The target is a DUF600 domain-containing protein from Bacillales, and the sequence used here may be just one domain of it.

Target sequence: MKVFEDYISELQTNLVELCLDFVDRKADEIYMYGSYEPEAYYFNAFFNVQGKMVLKHKLNDTSFEKNNHLYDLSTQRQIEFQRIGTEILGEIHKRSMEFNSEMPTEMKLRYIRKNNKLQGTYNYDVVYSHDDELLPNNVFKAWFEDVKEGKKRNEC

The starting design is a 67-residue minibinder: MLSLKERLIKASAEYAAEELGISEEEAEEIVKKIFTGELKSVEDAKNKGELGVMKALLEEFPFVKIV

The two are predicted to dock like this:
């Protein structure tokens, strides 16, 4: 019989595979933001490609600087990525309810490809739904900028 | 005070309307279809307006799922 942590580990692996497939496995790190506050799921990701931190829709900015790979960023592929990501969040939420476990309001996942290691940080407090000036896309972008700035400090 | 889903829809519609030069009312109708899953693929788009909003949201307001 699977326990709750087994289901969550499997579903987080599915998020990693979604992101790996999206970049044709050509990224060094994947950063995944998943959140739920009633009544919305939000899922997005950004990537480290050969030292450059890039948002999903900007992946081909790396192709002309350090990387010869062209990513498929077609409208349909990006829409399918986001739909599948939010569906996986919905399944995580469903399993949380089945096991009387708390659904995180946000998960910040970091996957390091060379080590095949997944790291996660979880928040259970309200983040944005009670703040008129804050939406999950703002929180996601702030995290991207924070990670990007941290990488600059460490590049020497 | 608007609910989270109302704020998401409004912000996305304002962005898309500005990007596409359409009314906020028209953009809001399309955003609701996207966020509820009624409009979930390029093949489902019935006109240029629907496709345009889908494309516009990919850069600033990635698709969310409202339940």
């Amino acid at each position: 019989m699977k326990v709750f942590e087994d289901y969550i580990s499997e579903l987080q692996t599915n998020l990693v595979e979604l992101c790996l497939d999206f970049v044709d496995r050509k990224a060094d790190e994947i950063y995944m933001y998943g959140s739920y506050e009633p009544e919305a799921y939000y899922f997005n990701a950004f990537f480290n490609v050969q030292g450059k931190m890039v948002l999903k829709h900007k992946l081909n900015d790396t192709s002309f600087e350090k990387n010869n790979h062209l990513y498929d960023l077609s409208t349909q592929r990006q829409i399918e990525f986001q739909r599948i990501g939010t569906e996986i969040l919905g399944e995580i939420h469903k399993r949380s309810m089945e096991f009387n476990s708390e659904m995180p309001t946000e998960m910040k996942l970091r996957y390091i490809r060379k080590n095949n290691k997944l790291q996660g940080t979880y928040n259970y407090d309200v983040v944005y739904s009670h703040d008129d000036e804050l939406l999950p896309n703002n929180v996601f972008k702030a995290w991207f900028e924070d990670v990007k700035e941290g990488k600059k400090r460490n590049e020497c | 005070m608007l609910s989270l889903k109302e704020r998401l829809i409004k912000a996305s519609a304002e962005y898309a309307a500005e990007e596409l030069g359409i009314s906020e009312e028209e953009a809001e109708e399309i955003v609701k279809k996207i966020f509820t899953g009624e409009l979930k693929s390029v093949e489902d788009a019935k006109n240029k307006g629907e496709l345009g909003v889908m494309k516009a949201l990919l850069e600033e307001f990635p698709f969310v799922k409202i339940v």

The site on the target includes a strand region from E37 to N44, a helical face from T75 to T86, loop residues K56 and H57, and a stretch from Y128 to K141 that runs from loop into helix. All structures and binding effects described here come from computation, not experiment. Each round makes one binder mutation in the incumbent, the best design so far, and is judged against it.

## Round 1: K40R

K40R leaves the modelled interaction about the same. Either side chain rests against target R83 from this binder loop, so one long, positively charged residue appears to stand in for the other.

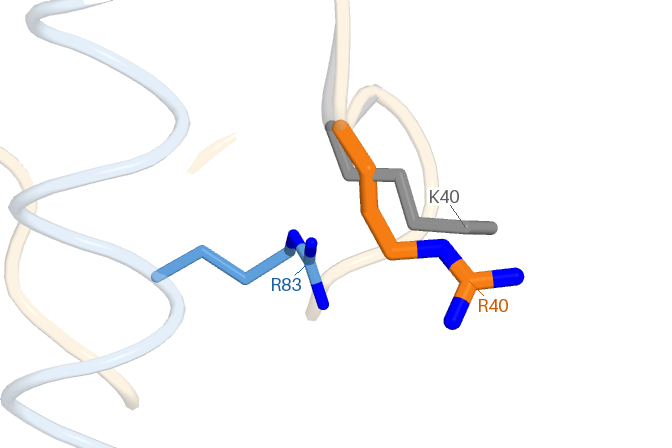
K40R beside target R83, with the old side chain in gray, the new one in orange and target residues in blue. Only one of the repeated predictions is pictured each time, with dashes for its possible hydrogen bonds; a bond that most other predictions lack is treated as absent in the text.

## Round 2: I66V

The predicted effect of I66V is neutral. Isoleucine in the binder's C-terminal tail only grazes target E39 and A40, as does valine, so trimming a methyl group gives up little.

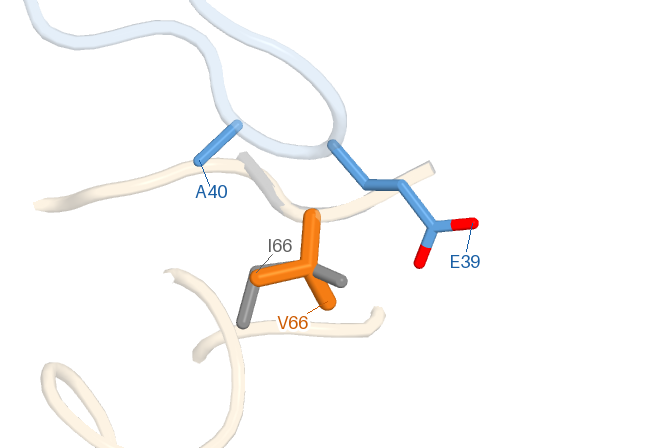
I66V with target E39 and A40.

## Round 3: V64I

With V64I, the modelled interaction holds steady. Both branched side chains lie against target Y42. Elsewhere, binder R7 gains a hydrogen bond to the backbone of target S129, while binder K5 loses its salt bridge to target E39.

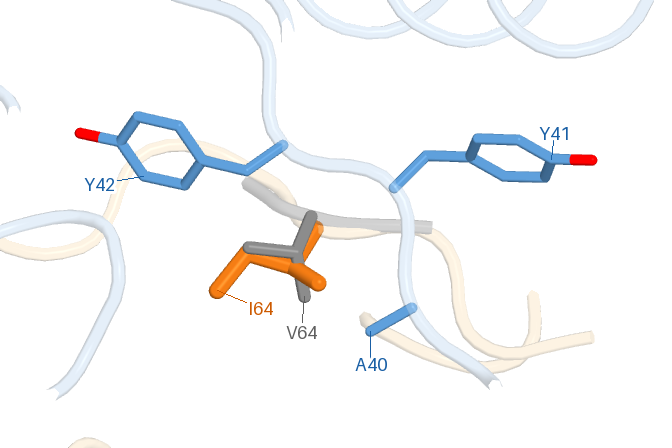
V64I with target A40, Y41 and Y42.

## Round 4: P62H

P62H has no clear predicted effect. Proline in the tail nestles against target Y42, N44 and Q82, whereas histidine only brushes Y42, and binder E60 loses its salt bridge to target K141. The contacts don't explain why these losses are tolerated.

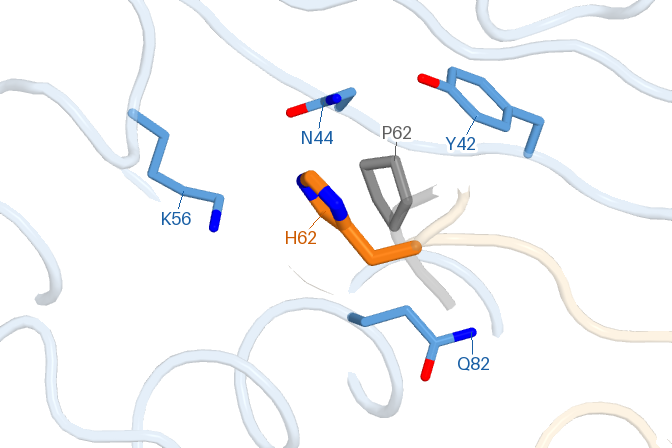
P62H with target Y42, N44, K56 and Q82.

## Round 5: E59Y

For E59Y, the predicted effect is neutral. Tyrosine on the binder's third helix meets target H57 just as glutamate does, suggesting that this contact does not depend on a negative charge.

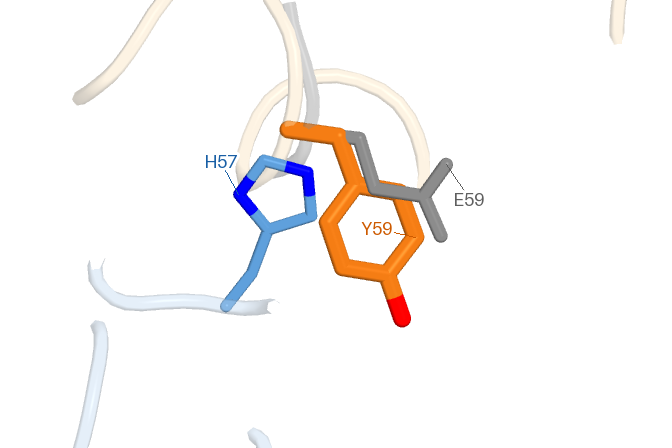
E59Y beside target H57.

## Round 6: P62N

P62N makes the modelled interaction stronger and becomes the incumbent. Asparagine keeps proline's contacts with target Y42, N44 and Q82 and adds a hydrogen bond to the backbone of target F43. Binder V64 also settles against target A40. A compact amide plausibly fits where the bulkier histidine does not, while offering hydrogen bonding that proline's ring cannot.

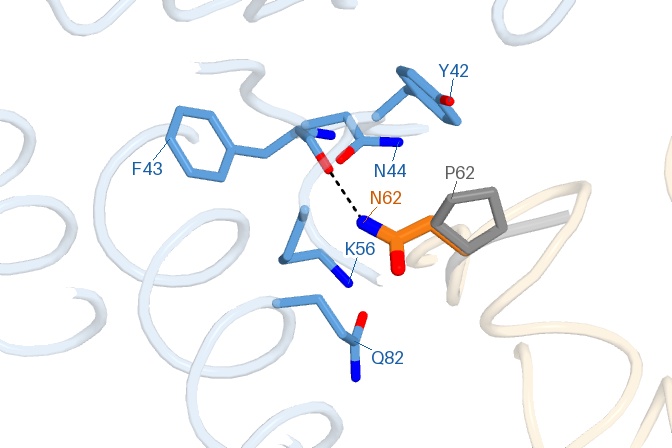
P62N with target Y42, F43, N44, K56 and Q82.

## Round 7: I66A

The modelled interaction gets weaker with I66A. Alanine, like isoleucine, makes only glancing contact with target E39 and A40. The salt bridge from binder K5 to E39 disappears, but that also happens in round 3 without a penalty. Since valine is tolerated here, a branched side chain may help hold the tail in an extended shape.

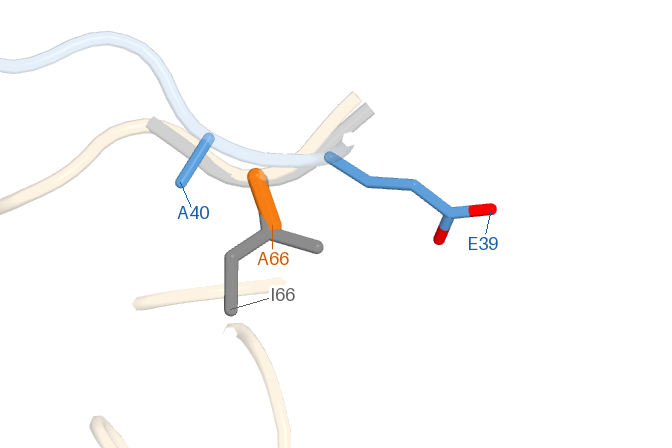
I66A with target E39 and A40.

## Round 8: R7Y

R7Y has a negative predicted effect. From the binder's first helix, arginine hydrogen-bonds to the backbone of target Y128, D131 and L134. Tyrosine keeps the L134 bond and makes one to the D132 backbone, but drops the others.

Binder A11 and F61 gain contact with target L135, and binder E59 bonds to target H57, while binder L8 leaves L135 and binder N62 leaves target Q82. The likely problem is that a lone hydroxyl cannot replace arginine's fan of hydrogen-bond donors in this acidic loop.

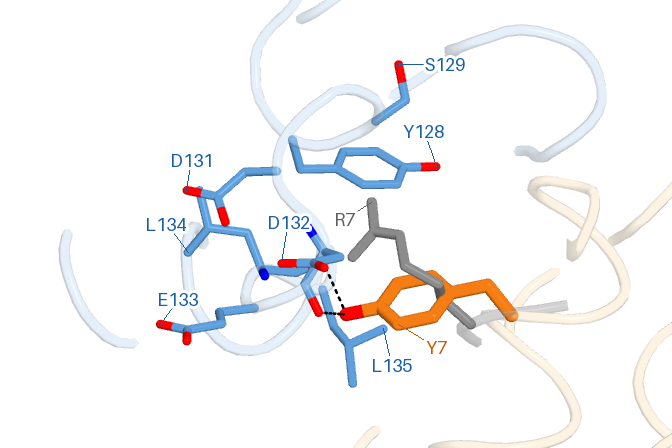
R7Y with target Y128, S129 and D131 through L135.

## Round 9: A16S

A16S makes no real difference to the modelled interaction. Neither residue at this first-helix position has a lasting contact with the target. Binder N62 and V64 lose touch with target N44 and A40, respectively, at no evident cost.

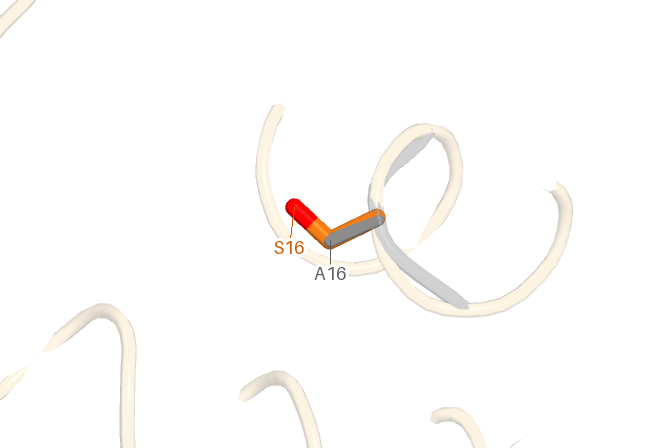
A16S, with no target residue close enough to be drawn.

## Round 10: V64L

The predicted effect of V64L is negative. The incumbent's valine sits against target A40, but leucine gives that up and merely skims target Q82. Binder K5 again loses its salt bridge. Isoleucine is the same size and is tolerated in round 3, so leucine's shape, branching farther from the backbone, is the more likely trouble.

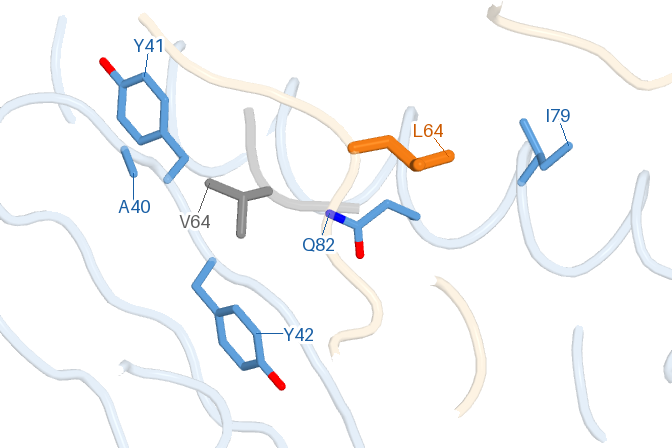
V64L with target A40, Y41, Y42, I79 and Q82.

## Round 11: F63E

F63E weakens the modelled interaction. Phenylalanine in the tail covers target I79 and Q82. Glutamate stays with Q82 and adds a hydrogen bond involving the backbone, but abandons I79, and binder N62 loses its bond to target F43. A carboxylate is probably a poor substitute for a ring over this hydrophobic spot.

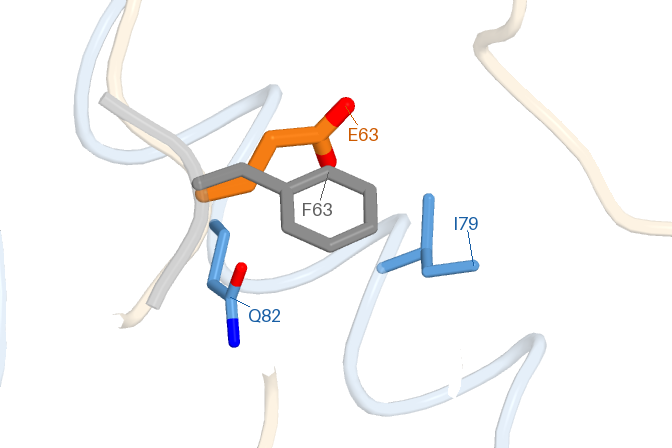
F63E with target I79 and Q82.

## Round 12: K65R

Under K65R, the modelled interaction is essentially unchanged. Arginine preserves the tail's backbone-to-backbone hydrogen bond with target Y41 and its contacts with Y41 and T86. That bond needs no particular side chain, which may explain the tolerance. Binder K5 loses its salt bridge here too.

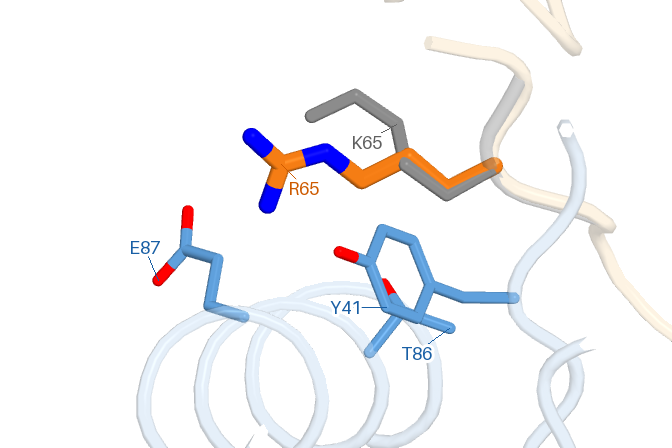
K65R with target Y41, T86 and E87.

## Round 13: E59L

E59L is neutral in its predicted effect. Leucine leans on target H57, as glutamate and tyrosine do, so the position seems undemanding. Contacts lapse between binder L4 and target S129, and between binder N62 and target N44.

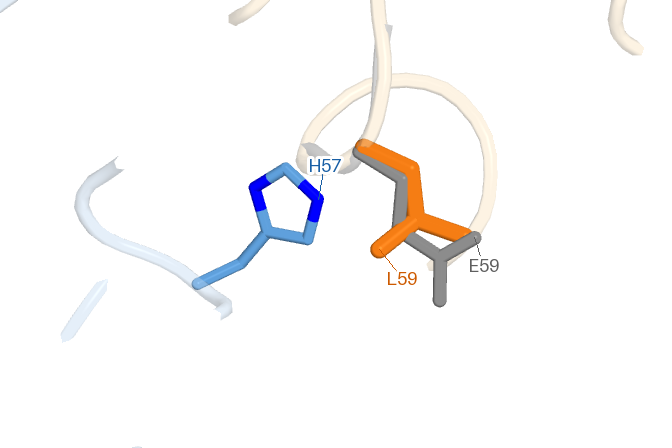
E59L beside target H57.

## Round 14: K5Q

The modelled interaction stays level with K5Q. Lysine's salt bridge to target E39 gives way to glutamine lying against E39 and hydrogen-bonding to its backbone, so the charge pair looks replaceable. Binder N62 and V64 again lose contact with target N44 and A40.

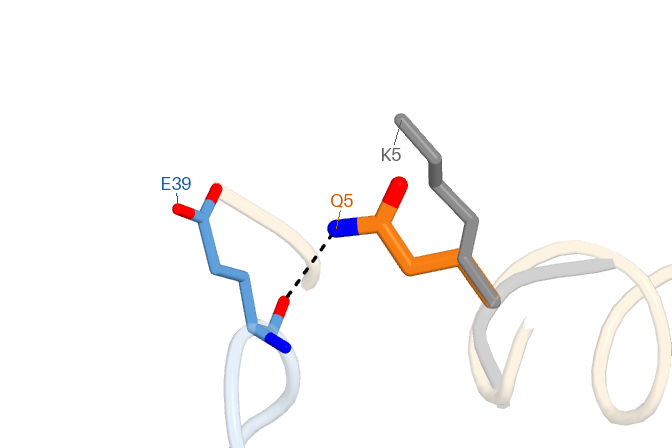
K5Q beside target E39.

## Round 15: V64P

V64P has a positive predicted effect, and the new incumbent carries it along with P62N. Proline sits against target Y42, whereas the incumbent's valine touches A40. Binder E60 gains a hydrogen bond to target N137, while binder N62 loses contact with target N44.

Proline often stacks well on aromatic rings, but isoleucine also reaches Y42 without any gain. The benefit may therefore come from proline restricting the backbone, setting up the tail to run along the target strand.

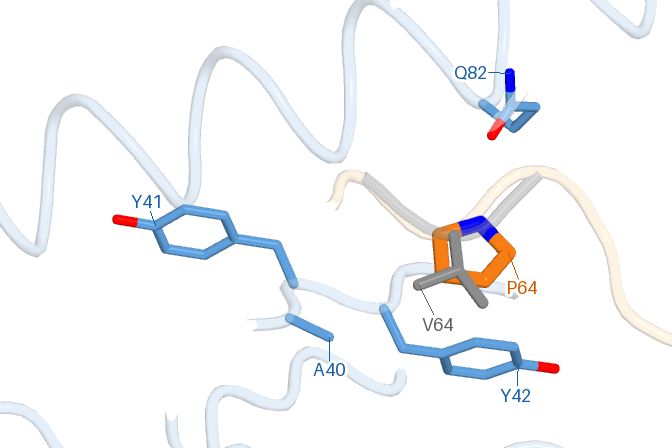
V64P with target A40, Y41, Y42 and Q82.

## Round 16: F63N

With F63N, the modelled interaction gets weaker. Asparagine keeps contact with target Q82 but not I79, even as binder N62 picks up contacts with target Y42 and N44 and a hydrogen bond to target K56. A neutral polar residue thus loses out as glutamate does, which points to the uncovering of I79 more than to charge.

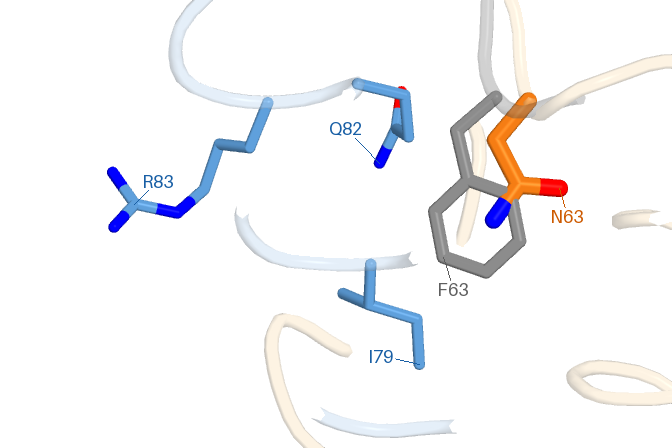
F63N with target I79, Q82 and R83.

## Round 17: K55E

The predicted effect of K55E is negligible. Both side chains reach from the third helix to target T75, and binder N62 gains a hydrogen bond to target N44. Tolerance of a charge reversal suggests that the contact relies on the side chain's hydrocarbon stem.

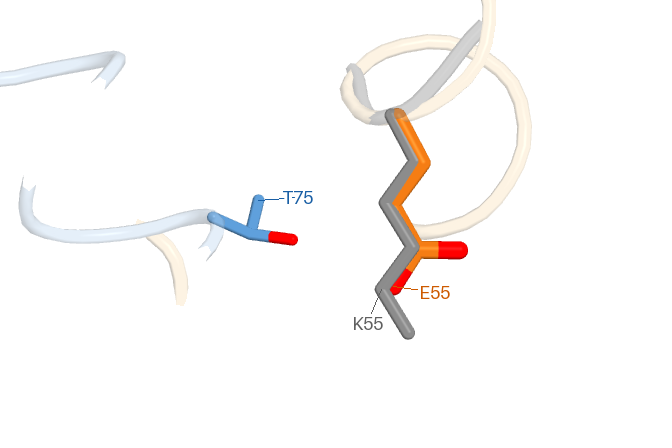
K55E beside target T75.

## The overall best design

The best design carries P62N and V64P. Its modelled interaction is far stronger than that of the starting design, and the interface is predicted with confidence.

Final sequence: MLSLKERLIKASAEYAAEELGISEEEAEEIVKKIFTGELKSVEDAKNKGELGVMKALLEEFNFPKIV

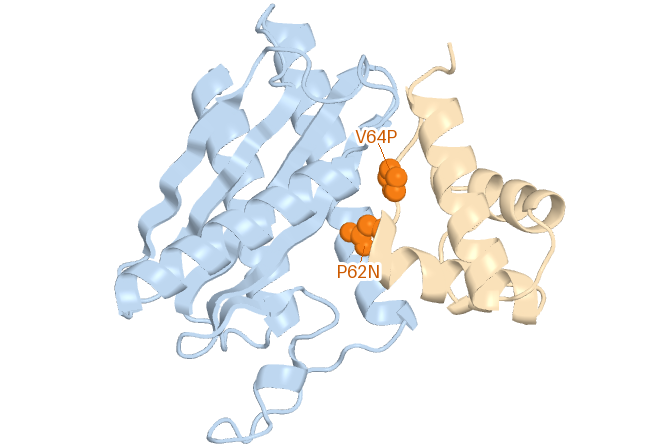
The whole final complex, with the target in pale blue, the binder in pale orange and the side chains that differ from the start as orange spheres.

## What this target wants from a binder

The predictions favor a well-shaped tail running along the target strand, with binder K65 and V67 pairing backbone to backbone with target Y41 and E39. Within that tail, they favor a small amide at 62, a hydrophobic ring at 63 to cover target I79, proline at 64 against target Y42, and a branched residue at 66. The case for asparagine rests on its outcome more than on any single bond, since its only steady contact in the final model is with target Q82.

On the first helix, they favor arginine at 7, bonding to the backbone of the target loop from Y128 to L134. Binder L4 and L8 flank it, while V42, M54 and L58 line the target helix around T75 to I79. These hydrophobic residues are never varied, so their importance is inferred from contacts alone, as is that of binder E60, which reaches target N137 and K141.

Binder positions 5, 16, 40, 55, 59 and 65 accept the substitutions tried without predicted gain or loss. The changes to avoid, by these predictions, are tyrosine at 7, polar or charged replacements like asparagine and glutamate at 63, leucine at 64 and alanine at 66.